Engineer: The target is the psi subunit of bacterial DNA polymerase III: MLTPEIKTNLILKEIGIKRYSLRTNSDQSLQKKLHLYQKGNILALLENPFRDFNDQYKDLLRAIISSTNLDKGKEINKTITYCSNNELVEEIKDFEKLKLIIFFGKNSFEYNLDCPFIKAPSLNNLANDKNLKKNLWLDIKQNLKID

The starting binder is an antibody Fv: VH: EVQLVQSGAEVKKPGASVKVSCKASGYLDFFYSFYWVRQAPGQGLEWIGEIKGVEGAANFNEKFKSRATLTVDTSTSTAYLELSSLRSEDTAVYYCARNPYLSYWGQGTLVTVSS VL: DIQMTQSPSSLSASVGDRVTITCKASQNVGDDLAWFQQKPGKAPKGLIYSASSLQSGVPSRFSGSGSGTDFTLTISSLQPEDFATYYCQQSYDLPGTFGQGTKVEIK

Predicted starting complex, target first:
């Protein structure tokens, strides 16, 4: 008994989508997830979806973004899957009118972006350490060229 | 949980000044701002101004700019609103609030201005 | 200053009713609109931010919609604790003006 989805997969396999399917399966096994939160001109890159954070971390992220005065506009949540830094960069480039990108958590990004990019501690670490918050605030000021 | 505790009610004569305090419990944070909103008896809400909790930079409703002073004492996590040259129409409950999106409010401070 | 006009000024409703409150801005405020609930003798409580985003701990029966100049707060099934005055506020430009309020009363 074959469902439409199983029949479709069998047809794609027969006509040579094996290469695409194998590449997709390999990509899925090596793929990374990143959760994007945009508010206005600020894009936050998160290791967990925004809605899965407790209230303390949600409030902290919202406060960080609102402190820039660049938070007017859309609120967008998106989860992306990527295999390479180039794919990640292309996903980020689809976002319009960005003035600052902040990655919260452990990251290994080594690439150029047209937009200022900050590597920040996780929201958990920030919430528990005043010096980490101070350092992030100074980094934001410098990258946005605020006195 | 964040709590904002305000100073007690005040009775003032016209021409005097009042200073209302707002003590924040919980987290010290470089990203938080304090907001001040008032409500005259039987009336709606009126935005007065805001102040950044660490930097002390303030923005005012132009209506109050010449008479209002906003300060923050970071050592005590306390924000202050001082309103000078009081008039009877300044009789109101004065609220402090905090970002993000005014999600935390103090209990309010009644200021009565009468001769 | 951006003027915020709420409609209606008051309404009477029964528990279980669907309640709709509107807010109109005198100019485009994008999505920078919030909704607050206030009970007598109490401070306001945030319900909705950014036009449609629910504040933490707010019941899902509350929802917000709209963009630009026309905004709506909806309570899908009114509960006894929802009898209060509701305010909208724009945060697009200084000063962050509030609407005049809408009182929701027991019918």

How does it sit on the target?

Analyst: The structures and binding outcomes here all come from prediction, not measurement. Numbering runs sequentially along each chain, with HC and LC marking the binder's heavy and light chains.

HC Phe30 and Phe31 lie against target helices around Lys133 and Trp137, with Phe31 also reaching Ala63, Ile64, Ser67 and Leu136. HC Asp29 and Glu55 form salt bridges with target Lys133 and Lys141, respectively. CDR-H3 meets target Asp59, Arg62 and Ser66, while the LC contacts target Asp55, Arg62, Lys72 and Glu75.

Engineer: Call the best design so far the parent sequence, and consider LC D31G/S53A. Does it raise, lower, or preserve binding?

Analyst: It is predicted to preserve it. LC Asp31 only grazes target Gly73 and Lys74, and LC Ser53 hydrogen-bonds to target Glu75. Neither replacement keeps a steady contact, so these interactions seem dispensable. The parent sequence stays.

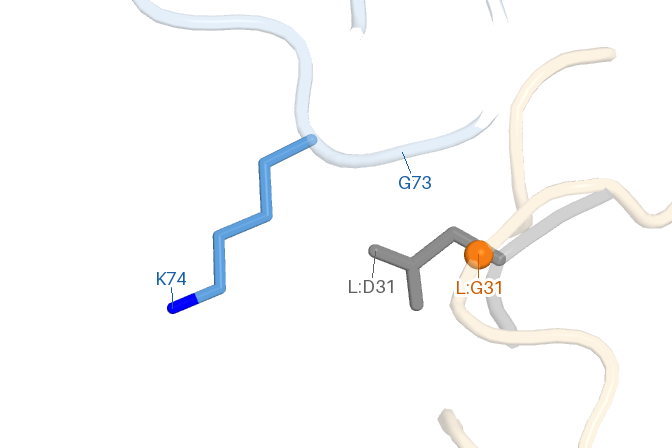
LC D31G is shown near target Gly73 and Lys74, with the old side chain gray, the new residue orange and the target blue. The close-ups each come from a single predicted structure, whose polar contacts are dashed; a bond that most other predictions lack is treated as absent in the text.

Engineer: Does the LC Y49T/Y92H variant still hold onto the target as well as before?

Analyst: Yes, about as well in the prediction. Framework residue LC Tyr49 packs against and hydrogen-bonds to target Arg62 and Glu75, and the shorter threonine loses both partners. LC His92 brushes target Lys72 as the tyrosine does. The contacts don't explain why the loss costs so little. Neither swap is kept.

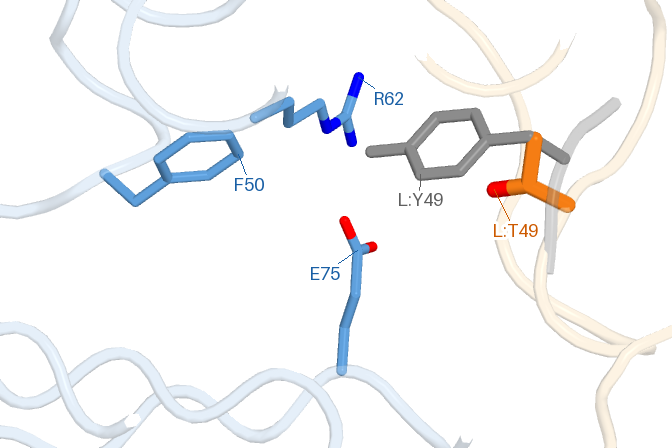
LC Y49T is shown with target Phe50, Arg62 and Glu75.

Engineer: Should HC E55N/LC G30Y be considered a gain-of-binding variant?

Analyst: Yes, it gains predicted binding. LC Tyr30 rests on target Gly73, where glycine has no side chain to offer. HC Asn55 gives up the salt bridge to target Lys141 and most contact with Trp137.

Elsewhere, HC Lys52 bonds to the backbone of target Ser66 as HC Asn99 releases that residue. LC Ser50 replaces LC Tyr49 against target Glu75, and LC Tyr92 settles on target Lys72. The new packing may outweigh the losses, but neither swap is isolated. Both carry forward.

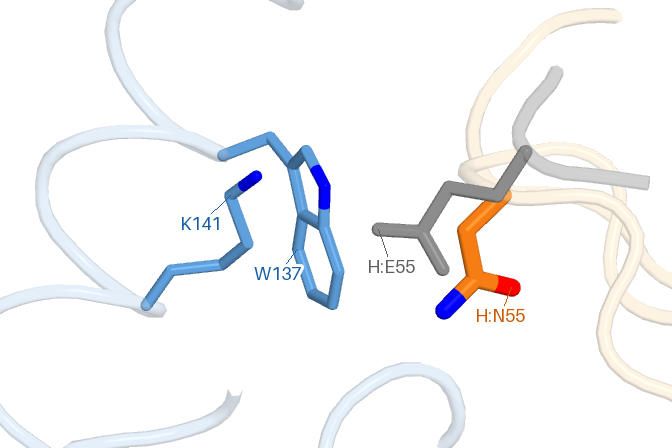
HC E55N is shown with target Trp137 and Lys141.

Engineer: Does HC F30I/Y32W weaken binding?

Analyst: No, predicted binding looks unaffected. HC Ile30 covers target Lys133, Lys134 and Trp137 as phenylalanine does, suggesting that a nonaromatic hydrophobe can serve. HC Trp32 loses the tyrosine's contacts with target Asp59, Leu60 and Ala63, but HC Tyr27 and Leu28 gain contacts that may compensate. The parent sequence stays.

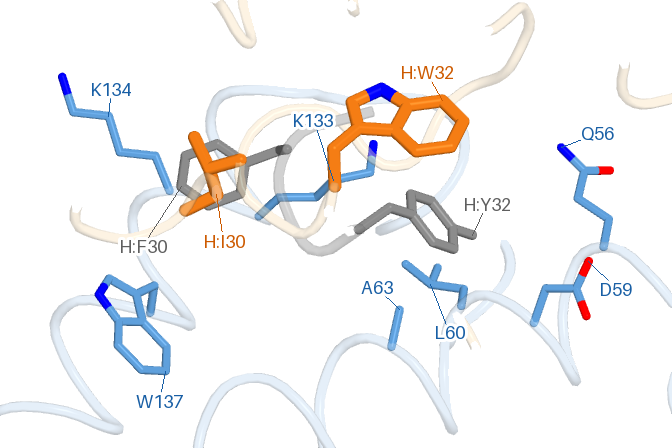
HC F30I/Y32W is shown with target Asp59, Leu60, Ala63, Lys133, Lys134 and Trp137.

Engineer: Relative to the parent sequence, would HC A58T/P100V be expected to raise or lower binding?

Analyst: Raise it, most likely. HC position 58 has no steady contact either way. In CDR-H3, Pro100 lies against target Asp59 and Arg62, whereas valine only skims Ser66, Asp71 and Lys72. The contacts don't account for the predicted gain. Both swaps enter the parent sequence.

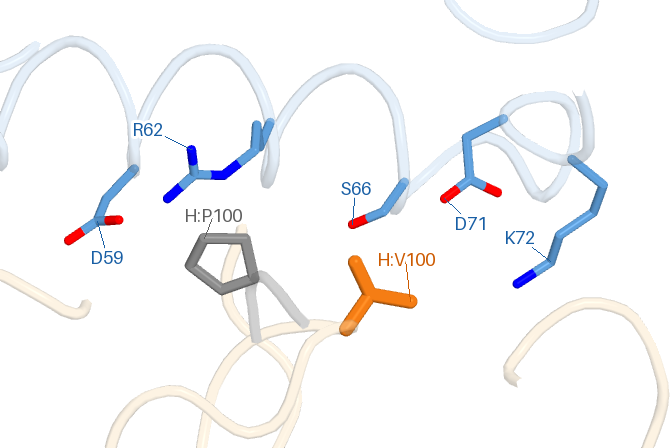
HC P100V is shown with target Asp59, Arg62, Ser66, Asp71 and Lys72.

Engineer: Consider HC D29G/F31Y with LC Y92Q. Does it raise, lower, or preserve binding?

Analyst: It lowers predicted binding. HC Gly29 loses the salt bridge to target Lys133, and LC Gln92 makes only glancing contact where tyrosine packs against target Lys72. HC Tyr31 gains hydrogen bonds to the backbone of target Lys133 and Trp137 but loses Leu136. A hydroxyl may suit this largely nonpolar patch poorly, though any of the swaps could be responsible. None is kept.

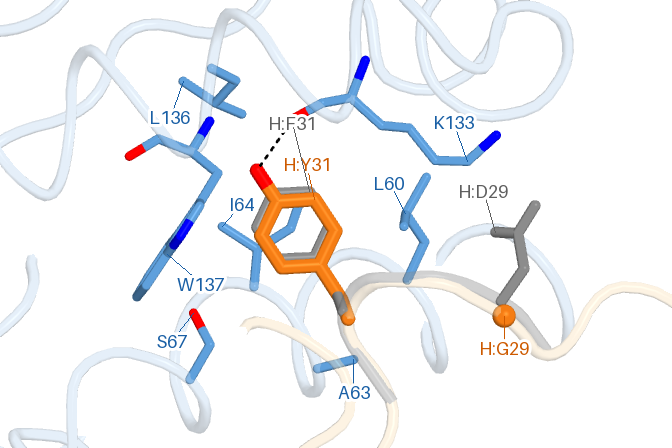
HC D29G/F31Y is shown with target Ala63, Ile64, Lys133, Leu136 and Trp137.

Engineer: Does the LC S52T/D93G variant hold on as well as before?

Analyst: Yes, modelled binding is about the same. Neither position has a lasting target contact before or after, which fits the result. HC Asn99 gains a hydrogen bond to target Asp59 without evident benefit, and the parent sequence stays.

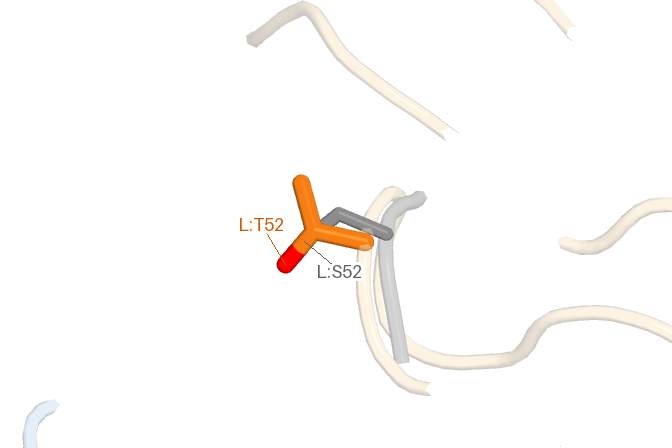
LC S52T is shown with no target residue close enough to draw.

Engineer: Should HC Y27R/LC D32W be considered a gain-of-binding variant?

Analyst: No, it is predicted to lose a great deal of binding. In CDR-L1, Asp32 forms a salt bridge with target Lys39 and a hydrogen bond to the Gly73 backbone. Tryptophan replaces these with packing against Lys39 and Glu75. LC hydrogen bonds to target Arg62 and Lys72 also go, and LC Asp31 ends up near the like charge of target Glu75.

Meanwhile, HC Arg27 keeps target Gln56 but loses the tyrosine's packing and hydrogen bond with Asp59. Disruption of the LC's polar network is a plausible cause, though this variant cannot separate the swaps. Both are dropped.

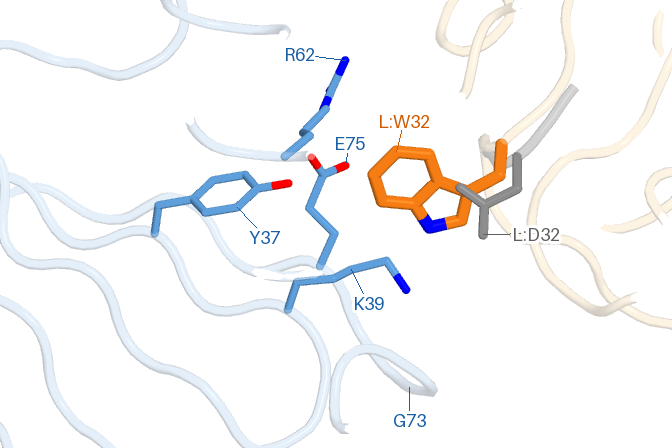
LC D32W is shown with target Lys39, Arg62, Gly73 and Glu75, the old binder laid onto the new pose.

Engineer: Does HC Y27F/L28V/D29H weaken binding?

Analyst: No, computed binding is about level. HC Phe27 keeps target Gln56 but lacks the hydroxyl that bonds to Asp59, and HC Val28 loses only a marginal contact. HC His29 trades the salt bridge for packing against target Leu60 and Lys133. HC Asn99 bonds to target Asp59 as HC Tyr104 stops doing so. This region appears to accept alternative contacts. The parent sequence stays.

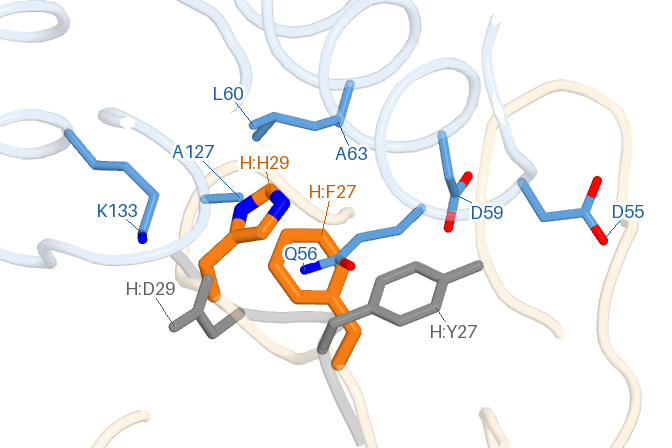
HC Y27F/D29H is shown with target Gln56, Asp59, Leu60 and Lys133.

Engineer: Would HC Y27L/LC D32N be expected to raise or lower binding relative to the parent sequence?

Analyst: Lower it, the prediction says. LC Asn32 still hydrogen-bonds to target Lys39 and the Gly73 backbone, but has no charge for a salt bridge, and LC Asp31 again approaches target Glu75. HC Leu27 loses target Asp59 and scarcely reaches Gln56. Since the Phe27 variant tolerates losing Asp59, I suspect the missing LC charge. Neither swap is kept.

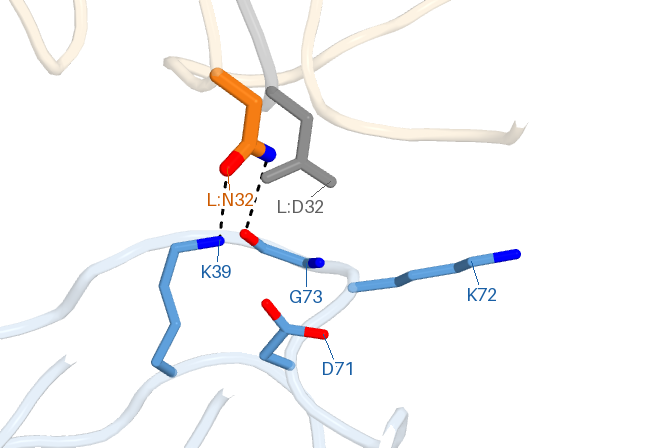
LC D32N is shown with target Lys39, Asp71, Lys72 and Gly73.

Engineer: Consider HC F31L/LC S50F. Is binding raised, lowered, or preserved?

Analyst: Lowered, as modelled. HC Phe31 spans target Ala63, Ile64, Lys133, Leu136 and Trp137, while leucine retains only Lys133. Neighbouring HC Phe30 also loses Trp137. LC Phe50 exchanges serine's hydrogen bond to target Glu75 for packing against Lys39 and Glu75. Leucine probably underfills the hydrophobic patch, though the LC swap may contribute. The parent sequence stays.

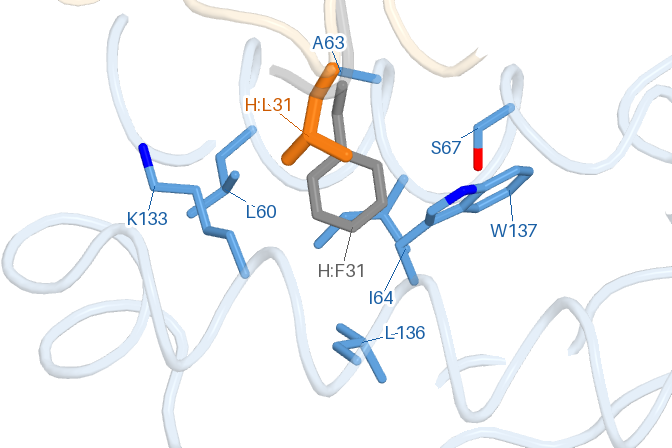
HC F31L is shown with target Ala63, Ile64, Lys133, Leu136 and Trp137.

Engineer: With HC V54N and LC D31R/D32L, does the binder still hold on as well?

Analyst: No, it is predicted to hold on far less well. The variant cannot be placed reliably, so its contacts are unknown. In the parent sequence, HC Val54 rests on target Ser67 and Trp137, LC Asp31 skims target Gly73 to Glu75, and LC Asp32 pairs with target Lys39. Leucine cannot form that salt bridge, which fits the other losses at this position without proving the cause. Nothing carries forward.

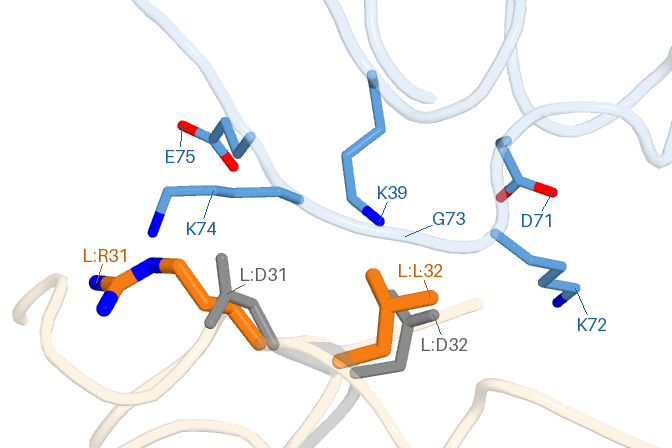
LC D31R/D32L is shown with target Lys39 and Asp71 through Glu75, the variant laid onto the earlier design's pose.

Engineer: Should HC Y32D with LC Y49S/D93G count as a gain-of-binding variant?

Analyst: Yes, it gains computed binding. HC Asp32 keeps target Ala63 but sheds the tyrosine's contacts with Asp59 and Leu60. LC Ser49 retains a hydrogen bond to target Arg62 without the ring's packing. LC position 93 remains out of contact.

HC Asn99 gains a bond to target Asp59, but that also appears in neutral variants, including the earlier one with LC D93G. Smaller side chains may let the surfaces settle together, though the contacts give no clear explanation. All three swaps are kept.

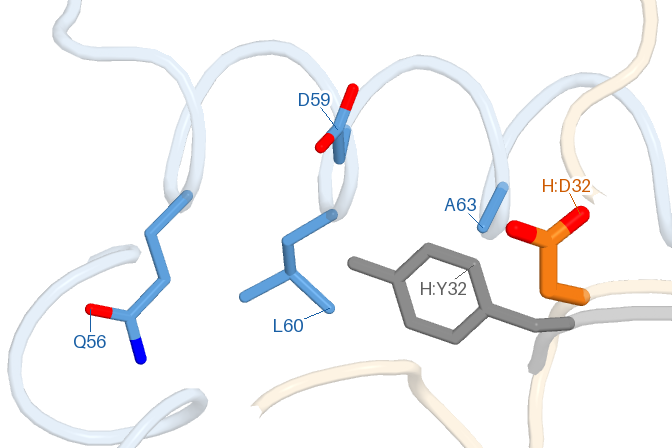
HC Y32D is shown with target Gln56, Asp59, Leu60 and Ala63.

Engineer: Relative to this parent sequence, would HC Y27R/D29S be expected to raise or lower binding?

Analyst: Neither; predicted binding is about unchanged. HC Arg27 keeps target Asp55 and Gln56 and replaces the hydrogen bond to Asp59 with a salt bridge. HC Ser29 still touches target Lys133 but loses its salt bridge, so the changes may offset each other. Arginine being tolerated here also points to LC D32W as the likelier cause of that earlier large loss. The parent sequence stays.

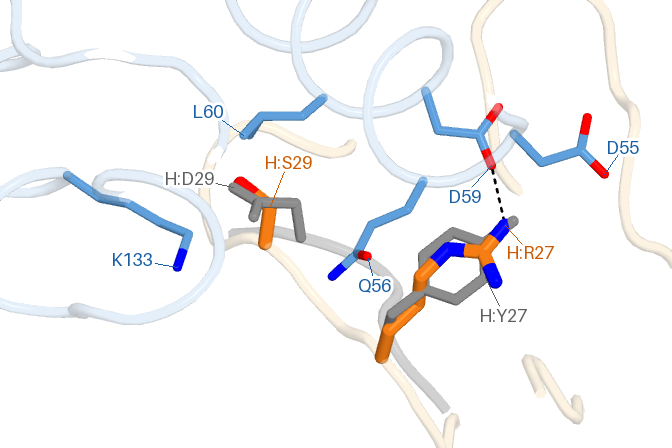
HC Y27R/D29S is shown with target Asp55, Gln56, Asp59 and Lys133.

Engineer: Which design comes out best overall?

Analyst: The one carrying HC Y32D/E55N/A58T/P100V and LC G30Y/Y49S/D93G. It is predicted to bind far better than the start, with a confidently modelled interface.

Its sequence is: VH: EVQLVQSGAEVKKPGASVKVSCKASGYLDFFDSFYWVRQAPGQGLEWIGEIKGVNGATNFNEKFKSRATLTVDTSTSTAYLELSSLRSEDTAVYYCARNVYLSYWGQGTLVTVSS VL: DIQMTQSPSSLSASVGDRVTITCKASQNVYDDLAWFQQKPGKAPKGLISSASSLQSGVPSRFSGSGSGTDFTLTISSLQPEDFATYYCQQSYGLPGTFGQGTKVEIK

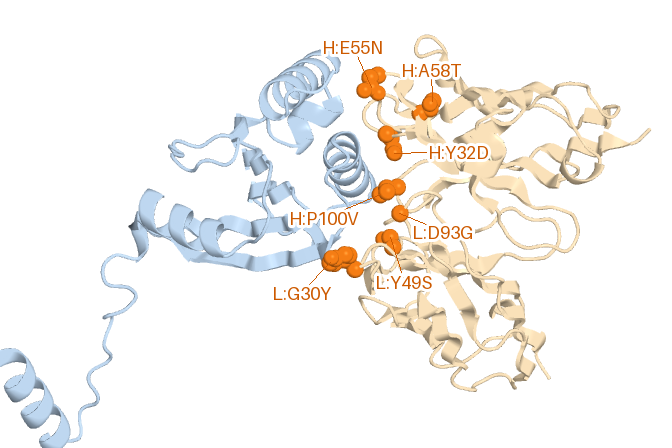
The final complex is shown with the target pale blue, the binder pale orange and side chains that differ from the start as orange spheres.

Engineer: What does this target want from a binder?

Analyst: The predictions favor two anchors, both inferred from combined swaps. One is phenylalanine at HC 31, filling the target patch around Ile64, Leu136 and Trp137, with hydrophobic support from HC 30 and 54. The other is aspartate at LC 32, pairing with target Lys39 and the Gly73 backbone.

Around them, the best design places LC Tyr30 and Tyr92 against target Gly73 and Lys72, and offers hydrogen-bonding side chains to target Asp59, Arg62 and Glu75. HC 27 and 29 accept several chemistries, and small polar residues serve at HC 32 and LC 49.

The predictions argue against shrinking HC Phe31 or giving it a hydroxyl, and against removing the charge of LC Asp32, especially in favor of a bulky hydrophobic side chain.